# Designing a nanobody against a Cerasibacillus DUF1871 protein

The target is a DUF1871 domain-containing protein from Cerasibacillus, and the sequence used here may be just one domain of it.

Target sequence: MINKIATDIVKRHIDRWDPFDLLYLGAPDDEYDTEVEMIVKEFSRIQNENDLAEIIQDTFNKMFGTEQFTNEKCQPIALLIWQDILKAKK

Starting nanobody (VHH): EVQLQESGGGLVQAGGSLRLSCAASGSISSINLVGWYRQAPGKQREVVAVIRSDGRAFYVDSVKGRFTISRDNAKNTVYLQMNSLKPEDTAVYYCNVDPIRGSGDGEWGKGTLVTVSS

Co-folded model of the target and the binder:
């Protein structure tokens, strides 16, 4: 299992990002957990924040049946996640 | 590509009711999320309610118990039933599919004006 640390970091950031306002509107705390797991599953392929942004984009577009997520829109959240991942490795 | 058009706004007394409609140009059965948003004069647009394809609905606290969002996939329409209306609900109301924060104004329709008088 890739690890709990990566899952906790990704979950914290995705839940705060809340791109559809679902958590803000009172959805359960696990609303995005499937997307979090899909992202963490791909971590062995991620070399930088751009790779992470692409995975976030692909995951959310697939799970919500949309194409509105772009690499550019996902870059800010990917950078925040990646910075914390790098800190945890040190 | 699905286009949306809002209707059903108007002038109503406080305590009254209105039903807004969001009519889609194509099928909404595969659309995971539709939301209603509102913008009062001089304020930022805010989320009011969202409904998912499985029928789960979520509401901002200020409208809980008063507003009901629903979808009718056969009619390709999403509704917002607004009861117990207050002057604070006065705004232009918009619907959108899979709305993402930061999407910009080019993806929004003209909206439908709701005015609640006391």
């Amino acid at each position: 299992m890739i690890n709990k640390i990566a899952t906790d970091i990704v979950k914290r950031h995705i839940d705060r990002w809340d791109p559809f306002d679902l958590l803000y509107l009172g959805a359960p705390d696990d609303e995005y957990d499937t997307e979090v797991e899909m992202i963490v599953k791909e971590f062995s392929r991620i070399q930088n924040e751009n790779d992470l942004a692409e995975i976030i984009q692909d995951t959310f577009n697939k799970m919500f049946g949309t194409e509105q997520f772009t690499n550019e829109k996902c870059q800010p959240i990917a950078l925040l996640i990646w910075q914390d991942i790098l800190k945890a490795k040190k | 590509e699905v286009q949306l058009q809002e209707s059903g706004g108007g002038l109503v007394q406080a305590g009254g009711s209105l039903r807004l409609s969001c009519a889609a140009s194509g099928s909404i059965s595969s659309i995971n999320l539709v939301g209603w948003y509102r913008q009062a004069p001089g304020k930022q647009r805010e989320v009011v309610a969202v409904i998912r394809s499985d029928g789960r609905a979520f509401y901002v606290d200020s409208v809980k118990g008063r507003f009901t969002i629903s979808r009718d996939n056969a009619k390709n329409t999403v509704y917002l039933q607004m009861n117990s209306l207050k002057p604070e609900d006065t705004a232009v109301y918009y619907c959108n599919v899979d709305p993402i924060r930061g999407s910009g104004d080019g993806e929004w329709g003209k909206g439908t004006l709701v005015t609640v008088s006391s």

The site spans two stretches of helix and loop on the target. One runs from Trp17 to Glu31 and mixes hydrophobic side chains with acidic ones. The other runs from Lys62 to Phe69.

All structures and outcomes here come from computational prediction, and none from an assay. Each variant is compared with the parent sequence, the best design up to that point. Residues are numbered sequentially along each chain, without an antibody numbering scheme.

## N32I

Binder Asn32, in CDR1, hydrogen-bonds to the backbone of target Met63 and rests against Phe64. The predicted consequence of N32I is much worse binding, so the starting design remains the parent sequence.

The variant has no reliable placement on the target. Isoleucine's side chain cannot hydrogen-bond, and its branched shape may fit poorly beside the target's backbone.

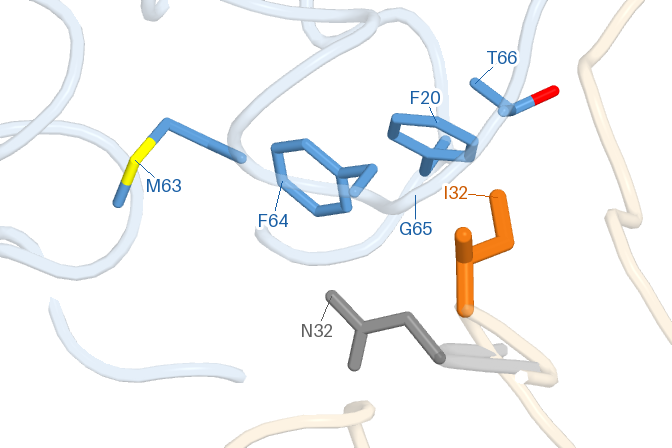
N32I near target Met63, Phe64 and Gly65, with the old side chain gray, the new one orange and target residues blue. In every panel, a dashed line is a polar contact in that particular model; only those that persist from model to model count as bonds in the text.

## R52L + E107D

Binder Arg52, in CDR2, forms a salt bridge with target Glu31 and touches Phe64, while Glu107, in CDR3, only grazes target Lys73. The R52L + E107D variant is predicted to bind about as well as the parent sequence, which stays unchanged.

Leu52 brushes target Leu22, Asp107 makes no lasting contact, and hydrogen bonds to target Met63 and Gln68 disappear. The salt bridge from position 52 therefore seems dispensable.

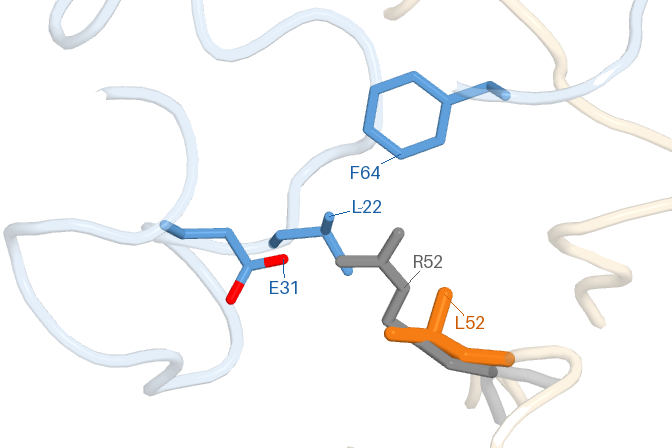
R52L with target Leu22, Glu31 and Phe64.

## L33R

Binder Leu33, in CDR1, sits against target Phe20 and Leu22. For L33R, predicted affinity is down, and the change is dropped.

The new contacts are too uncertain to read. A likely cost is placing a charge against hydrophobic side chains that cannot compensate it for lost water.

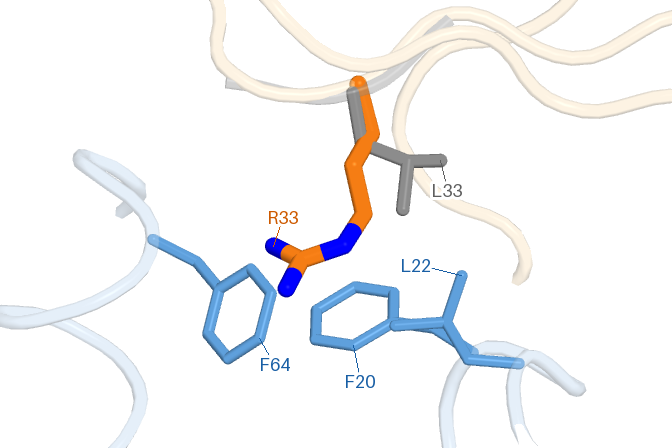
L33R overlaid on the parent's pose, with target Phe20, Leu22 and Phe64.

## I31R + L33F + R52F + Y59G

Binder Ile31 has no consistent partner, and Leu33 touches target Phe20 and Leu22. Binder Arg52 meets target Glu31 and Phe64, while Tyr59 skims target Leu25. When I31R + L33F + R52F + Y59G is applied, binding is expected to strengthen, and this variant becomes the parent sequence.

Arg31 now reaches target Met63, Phe33 keeps the leucine's partners, Phe52 rests on target Leu22, and Gly59 stays marginal. Binder Phe58 adds target Gly26 and Pro28, and Ile100 gains a backbone hydrogen bond to target Gln68, although binder Asn32 loses its contacts. Aromatic rings may cover the hydrophobic patch better, but no single change can be credited.

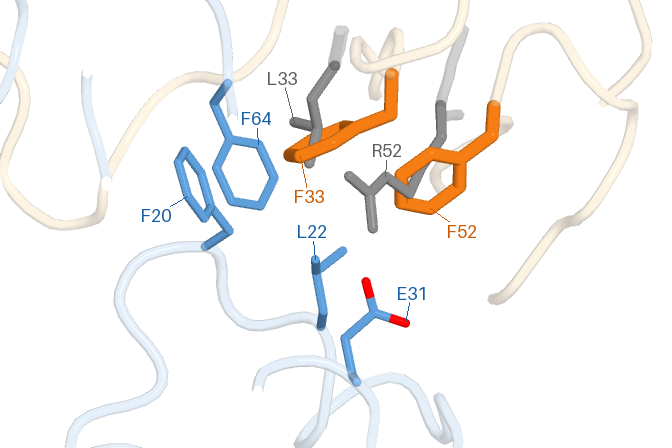
L33F + R52F with target Phe20, Leu22, Glu31 and Phe64.

## R101K

Binder Arg101, in CDR3, hydrogen-bonds to the backbone of target Trp17 and Asp18, pairs backbone to backbone with Pro19, and forms a salt bridge with Asp21. With R101K, predicted binding holds, and the parent sequence keeps arginine.

Lysine preserves all these interactions, suggesting that either long, positively charged side chain suits this acidic loop.

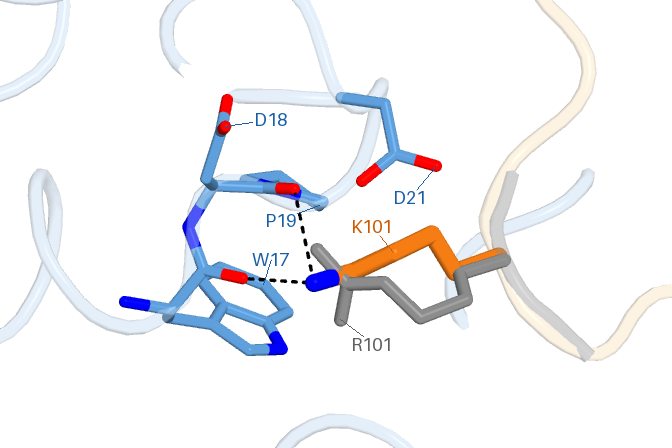
R101K with target Trp17, Asp18, Pro19 and Asp21.

## I100F + R101G

Binder Ile100 lies against target Phe20, Gln68, Phe69 and Lys73, while Arg101 holds the target's acidic loop. The I100F + R101G variant is predicted to bind less tightly than the parent sequence and is set aside.

Phe100 touches target Trp17, Phe69 and Lys73, but Gly101 has no stable contact. Losing arginine's polar network plausibly explains the decline, though the phenylalanine may contribute.

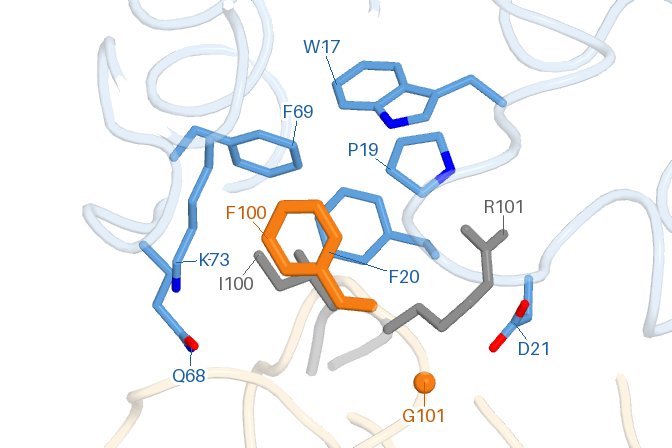
I100F + R101G with target Trp17, Phe20, Asp21, Gln68, Phe69 and Lys73.

## V50Y + F58L

In CDR2, binder Val50 touches target Leu25, and Phe58 lies along the target from Leu25 to Pro28. For V50Y + F58L, computed affinity falls sharply, and neither change is kept.

No dependable complex emerges. Tyrosine may crowd a space suited to valine, and leucine lacks the flat face that phenylalanine offers the loop.

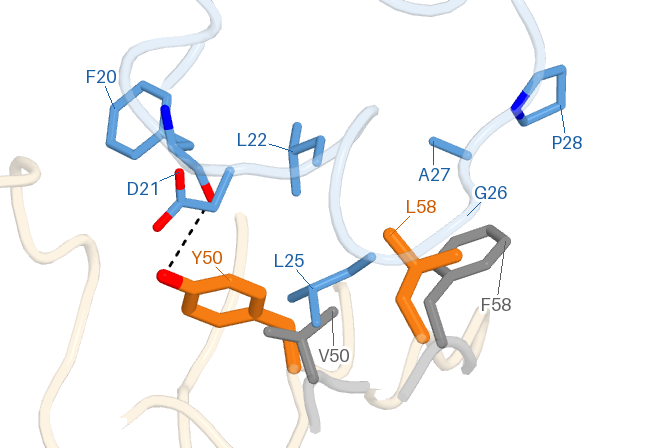
V50Y + F58L with target Leu22, Leu25, Gly26, Ala27 and Pro28.

## F52H + R56Y + P99Q + S103G

Binder Phe52 touches target Leu22, and Arg56 forms a salt bridge with target Glu31. Binder Pro99 grazes target Pro19, Phe20 and Gln68, and binder Ser103 just reaches that same glutamine. Once F52H + R56Y + P99Q + S103G is applied, binding is expected to weaken greatly, so the parent sequence stands.

The binder's position is uncertain. The lost charge pair, a more polar ring at 52 or a more flexible CDR3 could each be responsible.

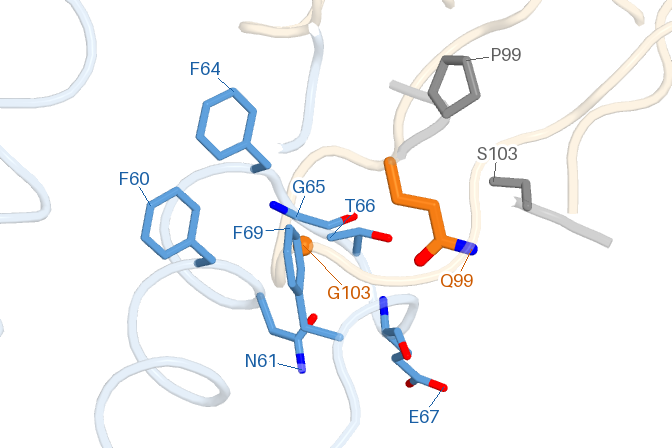
P99Q + S103G overlaid on the parent's pose, with target Phe64, Gly65, Thr66 and Phe69.

## V50E + F52W + P99W + I100Y

Binder Val50 and Phe52 touch target Leu25 and Leu22, respectively. Binder Pro99 makes only glancing contact, while Ile100 nestles among target Phe20, Gln68, Phe69 and Lys73. The modelled effect of V50E + F52W + P99W + I100Y is a large loss of binding, and the variant is discarded.

There is no trustworthy arrangement to inspect. A charge beside target Leu25 and three enlarged side chains offer several possible causes.

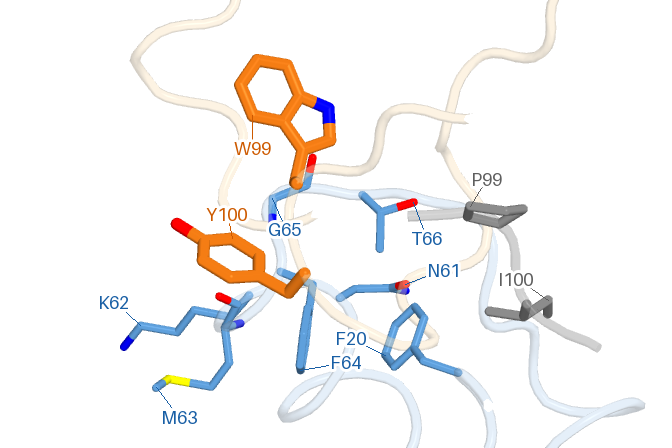
P99W + I100Y overlaid on the parent's pose, with target Phe20, Met63, Phe64 and Thr66.

## G59Y + R101E

Binder Gly59 skims target Leu25, and Arg101 pairs with target Asp21 and the nearby backbone. The G59Y + R101E variant is predicted to bind far less tightly than the parent sequence and is not retained.

Its placement is unresolved. Since the starting design accommodates Tyr59, repulsion between Glu101 and target Asp21 is the likelier cause, though it is not tested alone.

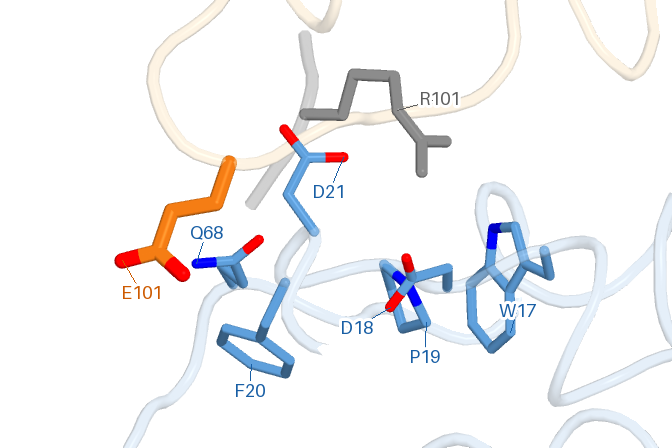
R101E with target Trp17, Asp18, Pro19 and Asp21.

## D98N

Binder Asp98, in CDR3, touches target Phe20 and makes a backbone hydrogen bond to Gln68. For D98N, predicted affinity rises sharply, and the change joins the parent sequence.

Asn98 keeps the bond to target Gln68 and adds one to the backbone of Phe64. Asparagine is about the size of aspartate, but its neutral amide can donate a hydrogen bond to a backbone carbonyl. That ability, perhaps with the removal of a charge beside target Phe20, probably explains the gain.

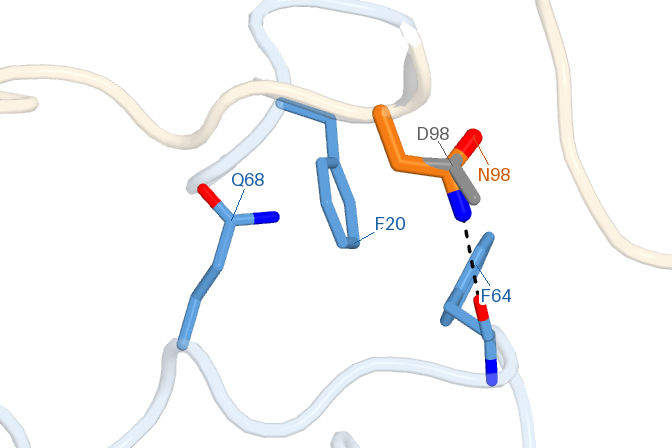
D98N with target Phe20, Phe64 and Gln68.

## F52Y + N98D + I100Y + R101H

Binder Phe52 touches target Leu22, and Asn98 bonds to target Phe64 and Gln68. Binder Ile100 sits by target Phe20 and Phe69, and Arg101 holds the target's acidic loop. With F52Y + N98D + I100Y + R101H applied, binding is expected to weaken severely, and the parent sequence stays.

The prediction settles on no clear complex. Reversing D98N probably hurts, and mostly neutral histidine may pair poorly with target Asp21, but the effects cannot be separated.

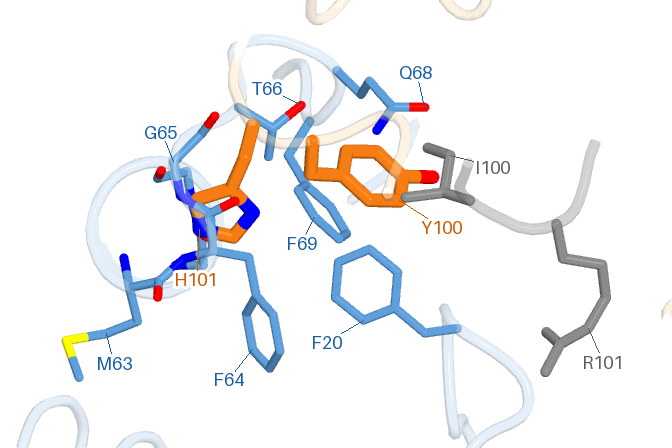
I100Y + R101H overlaid on the parent's pose, with target Phe20, Phe64, Gln68 and Phe69.

## F58Y + V97I

Binder Phe58 covers target Leu25 through Pro28, while Val97 only brushes target Gln68. The predicted consequence of F58Y + V97I is better binding, and both changes are carried forward.

Tyr58 and Ile97 keep the same partners, and binder Arg31 loses touch with target Met63. These contacts do not explain the gain.

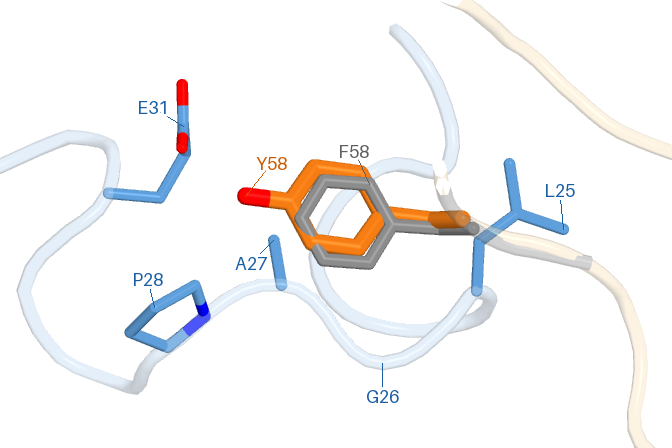
F58Y with target Leu25, Gly26, Ala27, Pro28 and Glu31.

## N98F + R101Y

Binder Asn98 touches target Phe20 and bonds to Phe64 and Gln68, while Arg101 engages the target's acidic loop. The N98F + R101Y variant is predicted to bind far more weakly, leaving the parent sequence in place.

No convincing pose is found. The rings probably cannot replace the amide's hydrogen bond or the arginine's salt bridge.

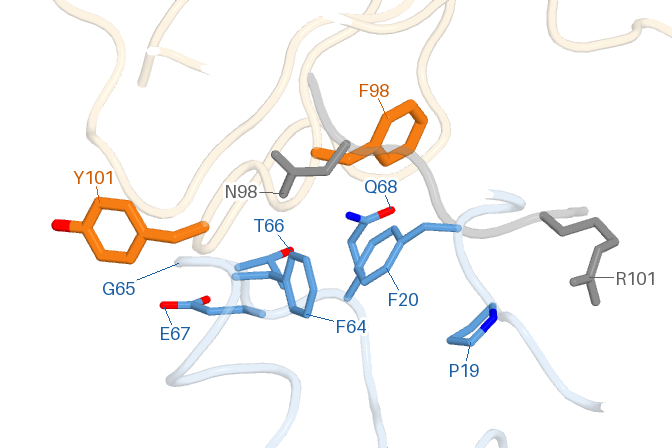
N98F + R101Y overlaid on the parent's pose, with target Pro19, Phe20, Phe64 and Gln68.

## N32G

Binder Asn32 now hydrogen-bonds to the backbone of target Phe64 and Gly65. For N32G, predicted affinity is down, so asparagine remains.

Gly32 makes no persistent contact, and binder Arg31 shifts from target Gly65 to Met63. Together with N32I, this suggests that the amide is useful here.

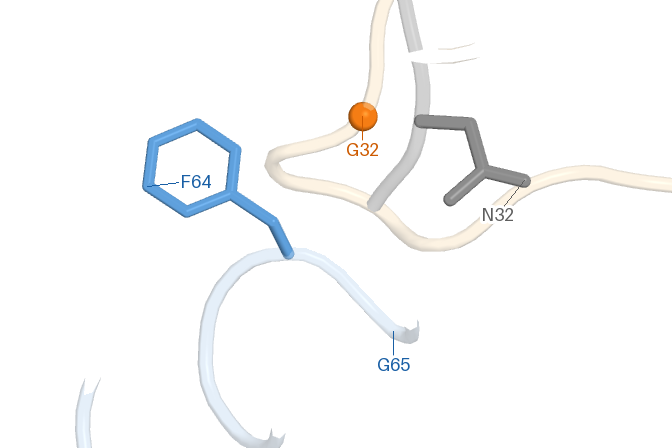
N32G with target Phe64 and Gly65.

## Y58R + I100L

Binder Tyr58 covers target Leu25 through Pro28, and Ile100 touches target Phe20, Gln68 and Phe69. When Y58R + I100L is applied, binding is expected to weaken greatly, and both changes are dropped.

Arg58 gains a salt bridge with target Glu31 but keeps only Ala27 of the ring's partners. Leu100 adds target Pro19 but loses the backbone bond to Gln68, and CDR1 loses bonds to target Lys62 and Gly65. The new contacts apparently cannot offset these losses.

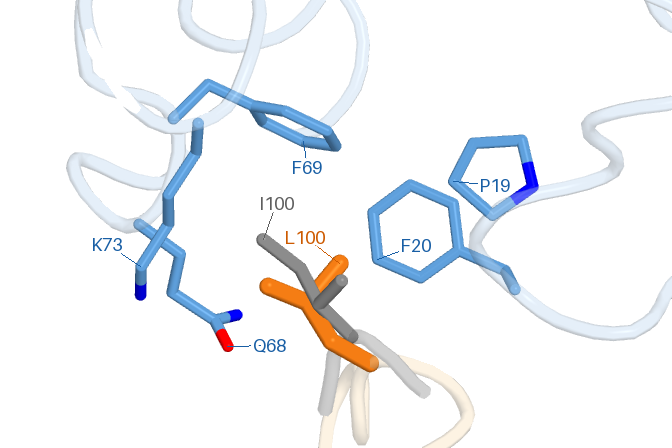
I100L with target Pro19, Phe20, Gln68 and Phe69.

## The final design

The best design carries I31R + L33F + R52F + F58Y + Y59G + V97I + D98N. Its interface is confidently modelled, and it is predicted to bind far better than the starting nanobody.

Final sequence: EVQLQESGGGLVQAGGSLRLSCAASGSISSRNFVGWYRQAPGKQREVVAVIFSDGRAYGVDSVKGRFTISRDNAKNTVYLQMNSLKPEDTAVYYCNINPIRGSGDGEWGKGTLVTVSS

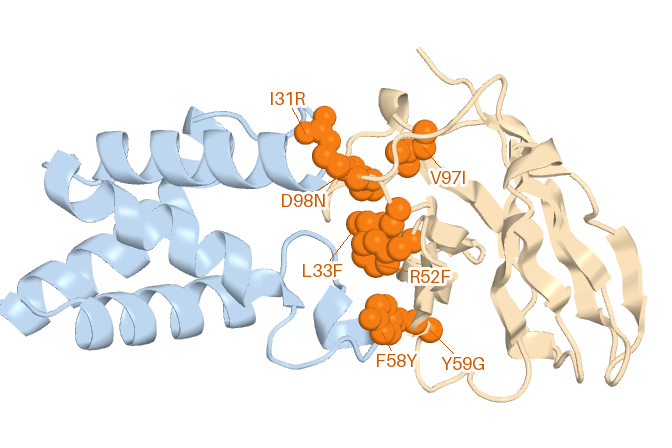
The final complex, with the target pale blue, the binder pale orange and side chains that differ from the start as orange spheres.

## What the predictions favor

The predictions favor asparagines at binder positions 32 and 98, bonding to the target backbone around Phe64, with D98N the clearest single gain. At binder position 101, arginine or lysine suits the loop around target Asp21.

The target's hydrophobic surface appears best served by phenylalanines at binder positions 33 and 52, compact valine at 50, an aromatic ring at 58 and isoleucine at 100, with binder Arg56 pairing with target Glu31 nearby. These preferences are less certain because they come mostly from combined changes.

The predictions argue against removing either amide or putting arginine at binder position 33. Combined changes also caution against losing the positive charge at 101 or the ring at 58, adding charge at 50, and placing bulky rings at 50 or 100.